The target is a DUF982 domain-containing protein from Brucellaceae, and the sequence here may be just one domain of it. The site is a mostly helical surface that mixes arginines with hydrophobic side chains, bordered by a loop near the N-terminus.

Target sequence: MPFRGNKYQGTYAPEDLRVLQVAYNRCCAVLDRCPTTHEDKEILARAIIRTYVSGAHDPDKIAEIVAKLELARV

The starting binder, an antibody Fv: VH: EVQLQQSGPELVKPGASVKISCKTSGYTNTIYLMYWVKQSLGKSLEWIGGNFPDFDLTTYKQFFKGKATLTVDKSSSTAYMELRSLTSEDSAVYYCARLEFGDYENSDFWGQGTSVTVSS VL: DIVMTQSQKFMSTSVGDRVSVTCKSSQNVLNFVAWYQQKPGQSPKALIYSASNRQSGVPDHFTGSGSGTDFTLTISNVQSADLAEYFCQQDLSAPWTFGGGTKLEIK

Predicted structure:
């Protein structure tokens, strides 16, 4: 769970981390992936952050975008 | 090879507007982000904002809201930045940059820059 | 906004030397740091992403390191073509912010 714990504290408020974590969980569900996979966790977390910085703050929208990015990669 | 070609230099009076273009060639059908950077003489680089065209997302640094308008014409692969109500503080070189998403690796390409000079 | 600080504005070195350009963030940015090279009269060119990964086509004498708040771009075996200004940048949160730059002069 990449957005749980203190890794991103100081930059993202708890409410923002909740949005990011929900987006991560929904992205994993869309991709039919285990959310605890270490390698996918870092790749997806970075894509979620990039998408958030680009103006998408709704977790469903973020998950849709990031899932499309991941599927274009495969 | 991906190349970004920006429109030419602008010399304008205070209060005017300019629209800078940034055309991409040599790209593949990849998902990409366009962003813009300001570089004033003797100063660092300042991020203005960007477009994520495939998802109709646009974001701005707060200072540039109301100053800049960022758009992309996907059919021509051309990004635009319009700067309005120009003052001498807007005199700078403006760069467009394209971030392409392949295998989650960042591929970052920059235009040659567009000089904007605001003079009375 | 996250402030990126390059405390050395100017560095002078010789061909064949090893130099380290440093960058400090005002808060933890993990490994969300990129490095850019800007040669005189040219646009910035990306060198490093995610603190330590070289962009395609970047010579291997450029090495990025660090995480958290302290970052370093190391240029080993400096060459005359390395005359440029070097900028760090964080991309963890909006707005993306750049360091003030470090100008490398080669004697």
């Amino acid at each position: 769970m990449p957005f749980r714990g203190n890794k991103y504290q100081g930059t993202y408020a708890p409410e923002d981390l909740r949005v990011l974590q929900v987006a991560y969980n929904r992205c994993c569900a869309v991709l039919d992936r285990c959310p605890t996979t270490h390698e996918d966790k870092e790749i997806l977390a970075r894509a979620i952050i990039r998408t958030y910085v680009s103006g998408a703050h709704d977790p469903d929208k973020i998950a849709e975008i990031v899932a499309k990015l991941e599927l274009a990669r495969v | 090879e991906v190349q970004l070609q920006q429109s030419g230099p602008e010399l304008v009076k205070p209060g005017a507007s300019v629209k800078i273009s940034c055309k991409t060639s040599g790209y593949t059908n990849t998902i990409y982000l366009m962003y813009w950077v300001k570089q004033s003489l003797g100063k660092s680089l300042e991020w203005i904002g960007g477009n994520f065209p495939d998802f109709d997302l646009t974001t701005y640094k707060q200072f540039f809201k109301g100053k800049a308008t960022l758009t992309v014409d996907k059919s021509s692969s051309t990004a635009y930045m319009e700067l309005r109500s120009l003052t001498s503080e807007d005199s700078a070189v403006y760069y467009c940059a394209r971030l392409e998403f392949g295998d989650y690796e960042n591929s970052d390409f920059w235009g040659q820059g567009t000089s904007v000079t605001v003079s009375s | 906004d996250i402030v990126m600080t390059q405390s050395q504005k100017f560095m002078s070195t010789s061909v064949g030397d090893r130099v380290s350009v440093t960058c400090k963030s005002s808060q933890n940015v993990l490994n969300f740091v990129a490095w850019y090279q800007q040669k005189p009269g040219q646009s910035p060119k990306a060198l490093i992403y995610s603190a330590s990964n070289r962009q395609s086509g970047v010579p291997d004498h450029f090495t990025g390191s660090g995480s958290g708040t302290d970052f370093t771009l190391t240029i080993s075996n400096v060459q005359s073509a390395d005359l440029a200004e070097y900028f760090c940048q964080q991309d963890l949160s909006a707005p993306w912010t750049f360091g003030g730059g470090t100008k490398l002069e080669i004697k």

Every structure and binding effect below is an in silico prediction, and none has been measured. Numbering runs sequentially along each chain rather than following an antibody scheme. Binder residues carry a VH or VL label, and unlabelled residues belong to the target.

In the starting model, VL meets the loop from Lys7 to Tyr12 and the helix carrying Arg46, Ile49, Arg50 and Val53. VH reaches Arg50 too, and covers Ser54, Ile65 and Leu69. Each step mutates the best design so far and is compared with it.

Step 1 is VL p.Phe32Ala, in CDR-L1. This variant is predicted to bind far more weakly than the starting design. The phenylalanine packs against Tyr8, Arg46 and Ile49, bridging the target's loop and helix. With alanine, no reliable complex emerges, probably because a methyl group cannot fill the space the ring leaves.

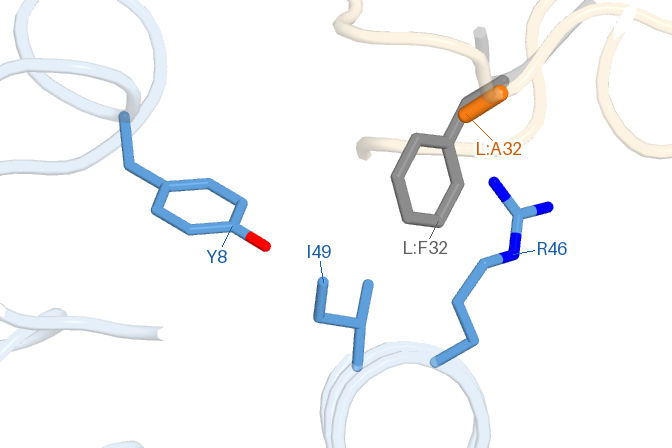
VL p.Phe32Ala beside target Tyr8, Arg46 and Ile49, with the old side chain gray, the new one orange and target residues blue. Here and below, any dashes link polar atoms that lie close in one sampled model; the text counts only contacts that most of the models share.

Step 2 is VL p.Leu30Tyr, also in CDR-L1. The predicted consequence is weakened binding. Like leucine, tyrosine lies against Lys7 and Tyr8, and it adds a hydrogen bond to the Tyr8 backbone. However, VL Asn28 loses its backbone hydrogen bond to Thr11, and VL Leu92 stops packing against Tyr12. In this setting, the larger ring may be accommodated at its neighbours' expense.

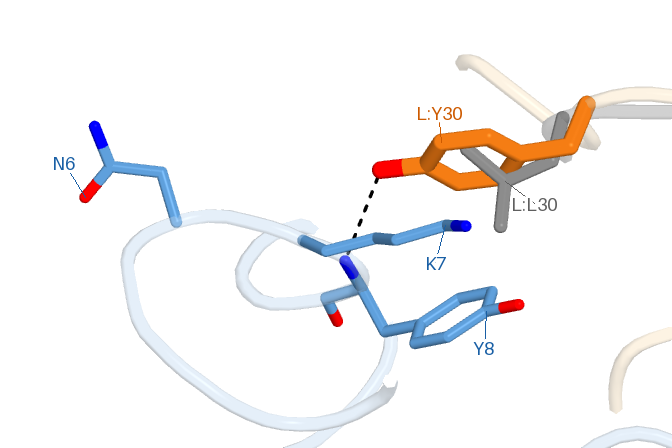
VL p.Leu30Tyr with target Asn6, Lys7 and Tyr8.

Step 3 is VL p.Ser50Tyr, in CDR-L2. Here the computed direction of binding is sharply downward. The serine hydrogen-bonds to Arg46, whereas the tyrosine variant has no dependable binding pose. Both residues carry a hydroxyl, but tyrosine holds it much farther out on a bulky ring, which plausibly crowds the arginine.

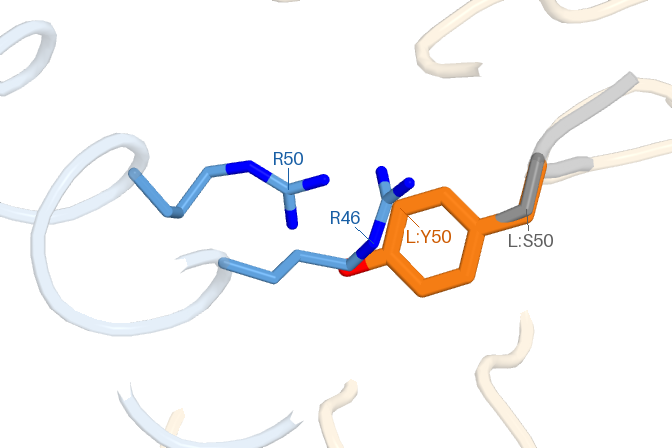
VL p.Ser50Tyr overlaid on the earlier design's pose, with target Arg46 and Arg50.

Step 4 is VH p.Leu99Glu, in CDR-H3. With it in place, the target is predicted to be engaged better than by the starting design. Leucine only packs against Arg50, while glutamate forms a salt bridge with it, joining the one from VL Asp91. VH Leu33 and VL Asp91 also gain packing against Arg50. Pairing with that charge apparently outweighs losing the VH Phe52 contact with Ile65 and a VH Tyr104 hydrogen bond to Glu70. This becomes the best design so far.

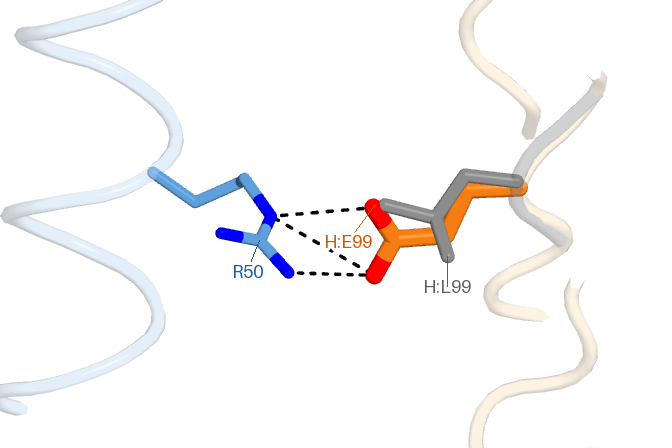
VH p.Leu99Glu next to target Arg50.

Step 5 combines VH p.Gly102Lys in CDR-H3 with VL p.Ser93Asp/p.Trp96Phe in CDR-L3. The variant is predicted to show much weaker binding than the best design so far. Beforehand, VH Gly102 only grazes Ala72 and Arg73, VL Ser93 sits lightly by Thr11, Tyr12 and Val53, and VL Trp96 packs against Arg50 and Val53. Afterwards, the complex cannot be placed with confidence. A lysine near Arg73 or a smaller ring over Val53 could hurt, but this step cannot separate the three mutations.

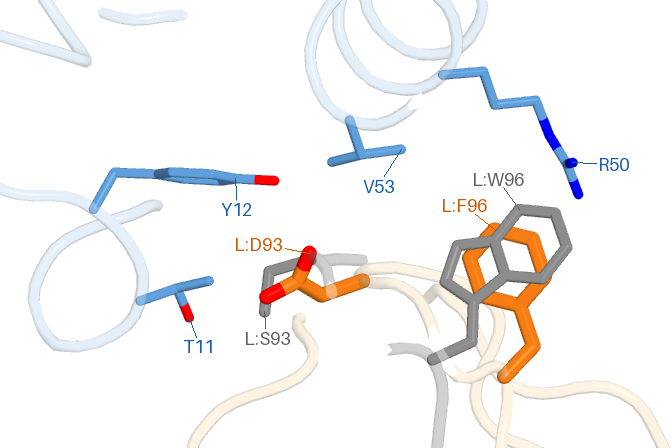
VL p.Ser93Asp/p.Trp96Phe with target Thr11, Tyr12, Arg50 and Val53.

Step 6 takes VL p.Ser93Asp alone. Its expected consequence is weakened binding. Aspartate packs against Thr11 and Tyr12, which serine hardly reaches, while VH Phe52 trades Ser54 for Ile65. Closer contact need not be favorable: the carboxylate gains no salt bridge or hydrogen bond, so it may be shedding water without compensation. The drop is smaller than in step 5, suggesting that the other mutations mattered there.

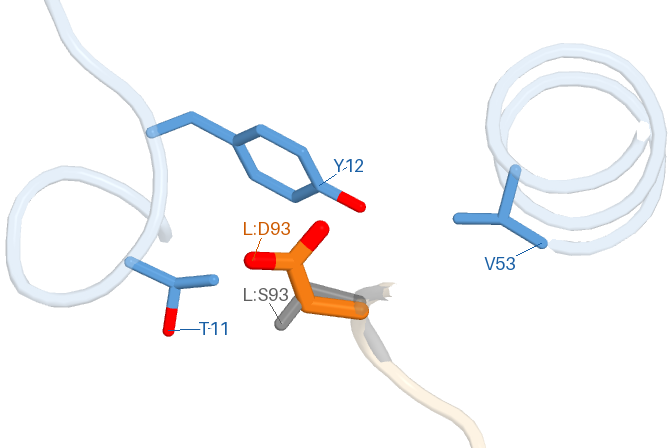
VL p.Ser93Asp with target Thr11, Tyr12 and Val53.

Step 7 is VH p.Phe55Tyr, in CDR-H2, and predicted binding moves downward. Phenylalanine rests on Ile65 and Lys68, but tyrosine keeps only Ile65. The added hydroxyl finds no hydrogen-bond partner on the target, so this patch seems to prefer a plain nonpolar ring.

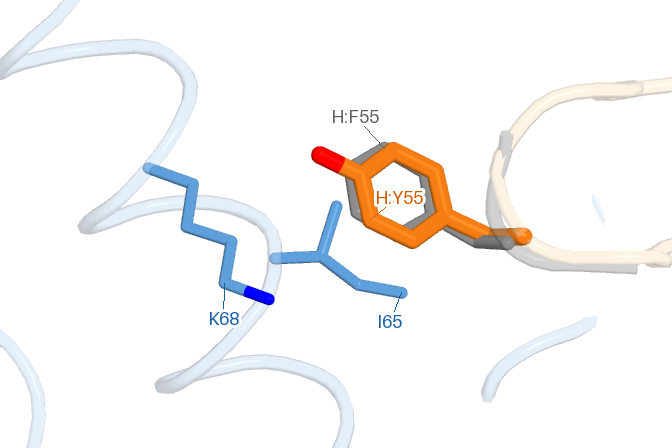
VH p.Phe55Tyr against target Ile65 and Lys68.

Step 8 is VH p.Leu33Ile, in CDR-H1. With this mutation, the modelled Fv engages the target about as well as the best design so far. Leucine packs against Arg50, whereas isoleucine only brushes Arg50 and Ser54, and VH Phe52 regains Ile65. The small loss and gain may cancel. With no clear advantage to the swap, leucine stays.

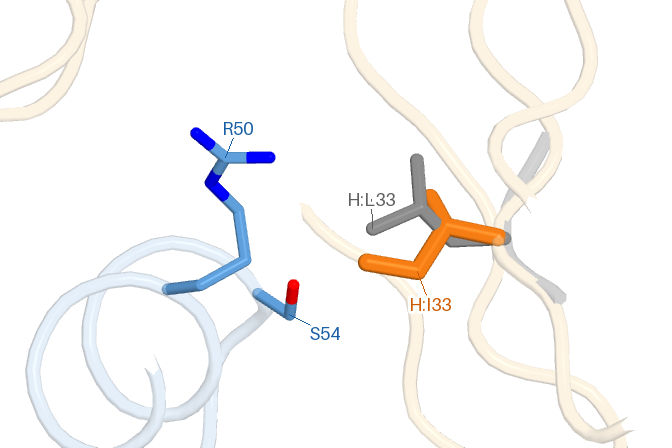
VH p.Leu33Ile near target Arg50 and Ser54.

Step 9 combines VH p.Gly102Pro with VL p.Asn28Gly/p.Leu30Tyr. This variant is predicted to bind more strongly than the best design so far. The mutated positions change their contacts very little: VH Pro102 skims Arg73, VL Gly28 keeps the backbone hydrogen bond to Thr11, and VL Tyr30 packs against Lys7 and Tyr8. Elsewhere, VH Phe55 gains packing on Leu69, VL Ile2 on Thr11 and VL Phe32 on Tyr8. VH Leu33 and VH Phe101 come off Arg50, and VL Gln27 loses its hydrogen bond to the Gly10 backbone.

The same tyrosine was unfavorable in step 2, so context appears to matter. Glycine might let CDR-L1 adjust around it, and proline might stiffen CDR-H3, but no single mutation can be credited. All three are carried forward.

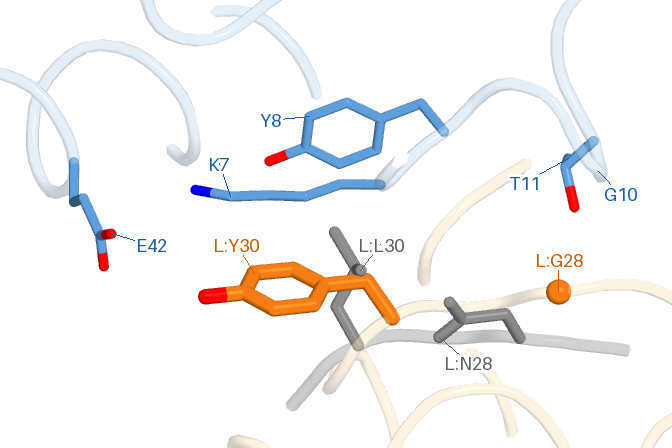
VL p.Asn28Gly/p.Leu30Tyr with target Lys7, Tyr8, Gly10, Thr11 and Glu42.

Step 10 is VL p.Trp96Ser. The computed consequence is greatly weakened binding. Tryptophan covers Arg50 and Val53, while serine scarcely reaches Val53. The VH contacts shift too: VH Phe52 and VH Phe55 leave Leu69, VH Leu57 leaves Ser54, and new packing appears at Gly55, Glu64 and Lys68. This suggests that the indole helps seat the whole Fv.

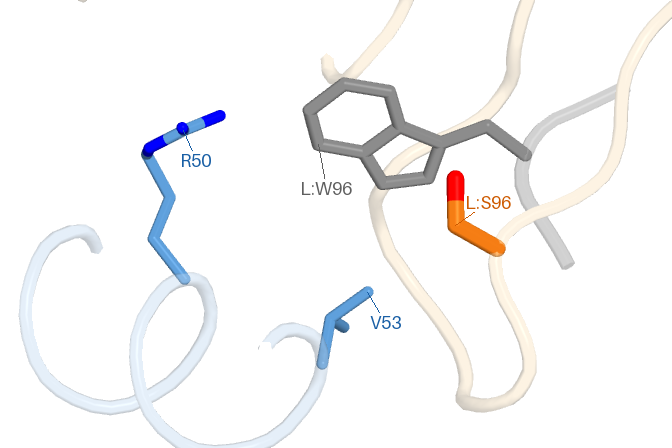
VL p.Trp96Ser with target Arg50 and Val53.

Step 11 tries VL p.Trp96Phe alone, and predicted binding goes steeply downward. The tryptophan packing on Arg50 and Val53 gives way to a model with no trustworthy pose. Since neither serine nor phenylalanine substitutes, the position seems to need the size and shape of an indole. This mutation could also account for step 5, although the background differs.

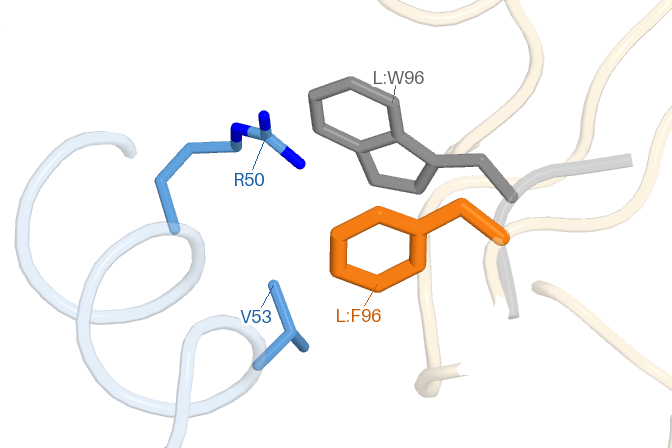
VL p.Trp96Phe with target Arg50 and Val53.

Step 12 combines VH p.Thr58Ser/p.Tyr104Arg with VL p.Leu92Arg. With these in place, the target is expected to be engaged far worse than by the best design so far. VH Thr58 in CDR-H2 is only loosely near Ser54, and VH Tyr104 in CDR-H3 by now just grazes Ile43, Leu69 and Arg73. VL Leu92 in CDR-L3, in contrast, nestles among Tyr8, Thr11, Tyr12 and Ile49, with a backbone hydrogen bond to Tyr12. The variant yields no convincing complex. Putting a charge in that largely nonpolar pocket is a likely cause, but it is not isolated, and the VH arginine also adds positive charge near a basic surface.

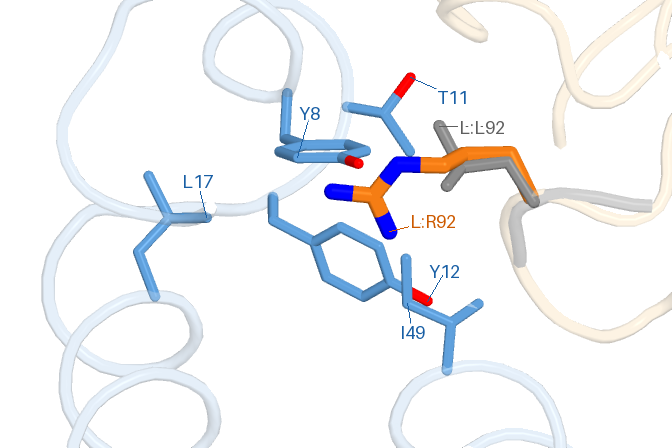
VL p.Leu92Arg overlaid on the earlier design's pose, with target Tyr8, Thr11, Tyr12, Leu17 and Ile49.

Step 13 is VH p.Glu105Arg, in CDR-H3. The variant is expected to bind on par with the best design so far. The glutamate's salt bridge to Arg46 disappears, and the arginine makes only glancing contact with Arg50. New hydrogen bonds, from the VH Tyr104 backbone to Arg46 and from VL Gln27 to the Gly10 backbone, may compensate. Glutamate is retained, though its salt bridge looks dispensable.

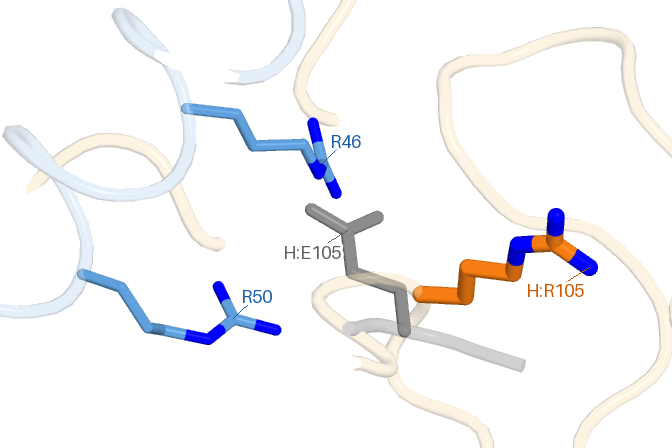
VH p.Glu105Arg near target Arg46 and Arg50.

Step 14 is VH p.Leu57Tyr, in CDR-H2. The predicted consequence is severely weakened binding. Leucine fits against Ser54 and Ala56, where a target helix runs into a loop. With tyrosine the binding pose becomes uncertain, perhaps because a long, rigid ring cannot sit so close to the target backbone.

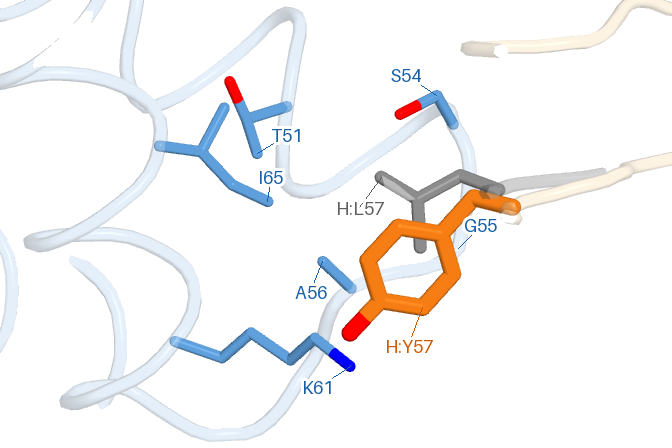
VH p.Leu57Tyr with target Thr51, Ser54, Gly55, Ala56, Lys61 and Ile65.

Step 15 is VL p.Phe32Tyr, and computed binding moves upward. The ring keeps its packing against Tyr8, Arg46 and Ile49 and adds a hydrogen bond to Tyr8. Nearby, VL Gln27 recovers its bond to the Gly10 backbone, and VL Tyr30 gains one to Lys7. Alongside step 1, this suggests that the ring supplies the fit and the hydroxyl refines it. Unlike in step 7, the tyrosine here finds a polar partner. The mutation is kept.

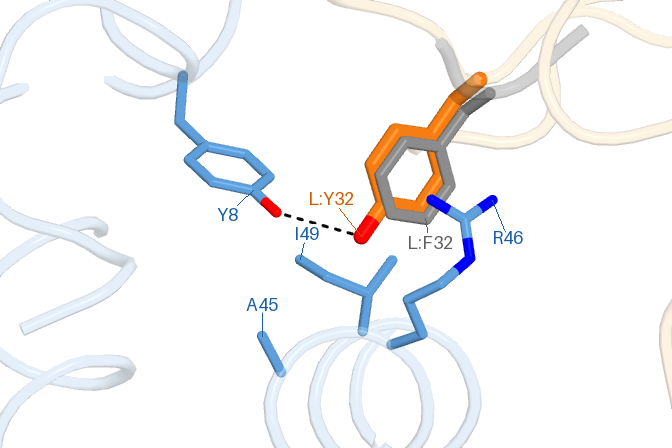
VL p.Phe32Tyr with target Tyr8, Ala45, Arg46 and Ile49.

The best design overall is the one from step 15, carrying VH p.Leu99Glu/p.Gly102Pro and VL p.Asn28Gly/p.Leu30Tyr/p.Phe32Tyr. It is predicted to bind far better than the starting Fv, and its interface is modelled with confidence.

Its sequence: VH: EVQLQQSGPELVKPGASVKISCKTSGYTNTIYLMYWVKQSLGKSLEWIGGNFPDFDLTTYKQFFKGKATLTVDKSSSTAYMELRSLTSEDSAVYYCAREEFPDYENSDFWGQGTSVTVSS VL: DIVMTQSQKFMSTSVGDRVSVTCKSSQGVYNYVAWYQQKPGQSPKALIYSASNRQSGVPDHFTGSGSGTDFTLTISNVQSADLAEYFCQQDLSAPWTFGGGTKLEIK

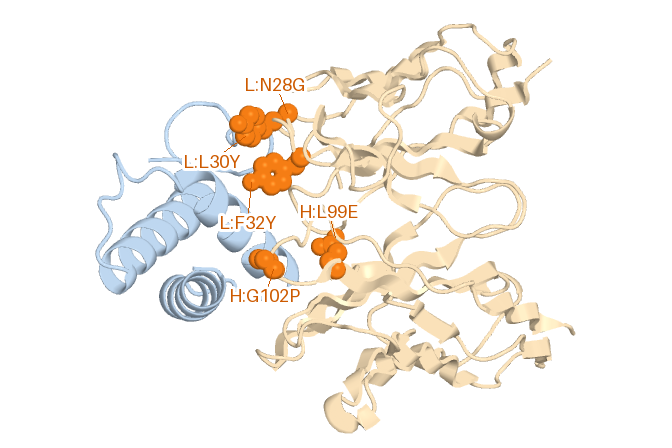
The whole final complex, with the target pale blue, the binder pale orange and side chains that differ from the start as orange spheres.

For this target, the predictions favor a closely fitted aromatic core: tyrosine at VL 32 against Tyr8, Arg46 and Ile49, and tryptophan at VL 96 over Arg50 and Val53. They favor acidic partners for Arg50, with glutamate at VH 99 alongside VL Asp91, and a small polar residue at VL 50 facing Arg46. VL Leu92 fills the pocket by Tyr12, although it was never varied alone. On the VH side, they favor leucine at 57 against Ser54 and Ala56, and phenylalanine at 55 on Ile65 and Leu69. VL Gly28, VL Tyr30 and VH Pro102 are supported only as a set, while VH 33 and VH 105 tolerate the swaps tried.

The predictions argue against shrinking VL 32 or VL 96, putting bulky rings at VL 50 or VH 57, and adding polar groups that find no partner, as at VL 93 and VH 55.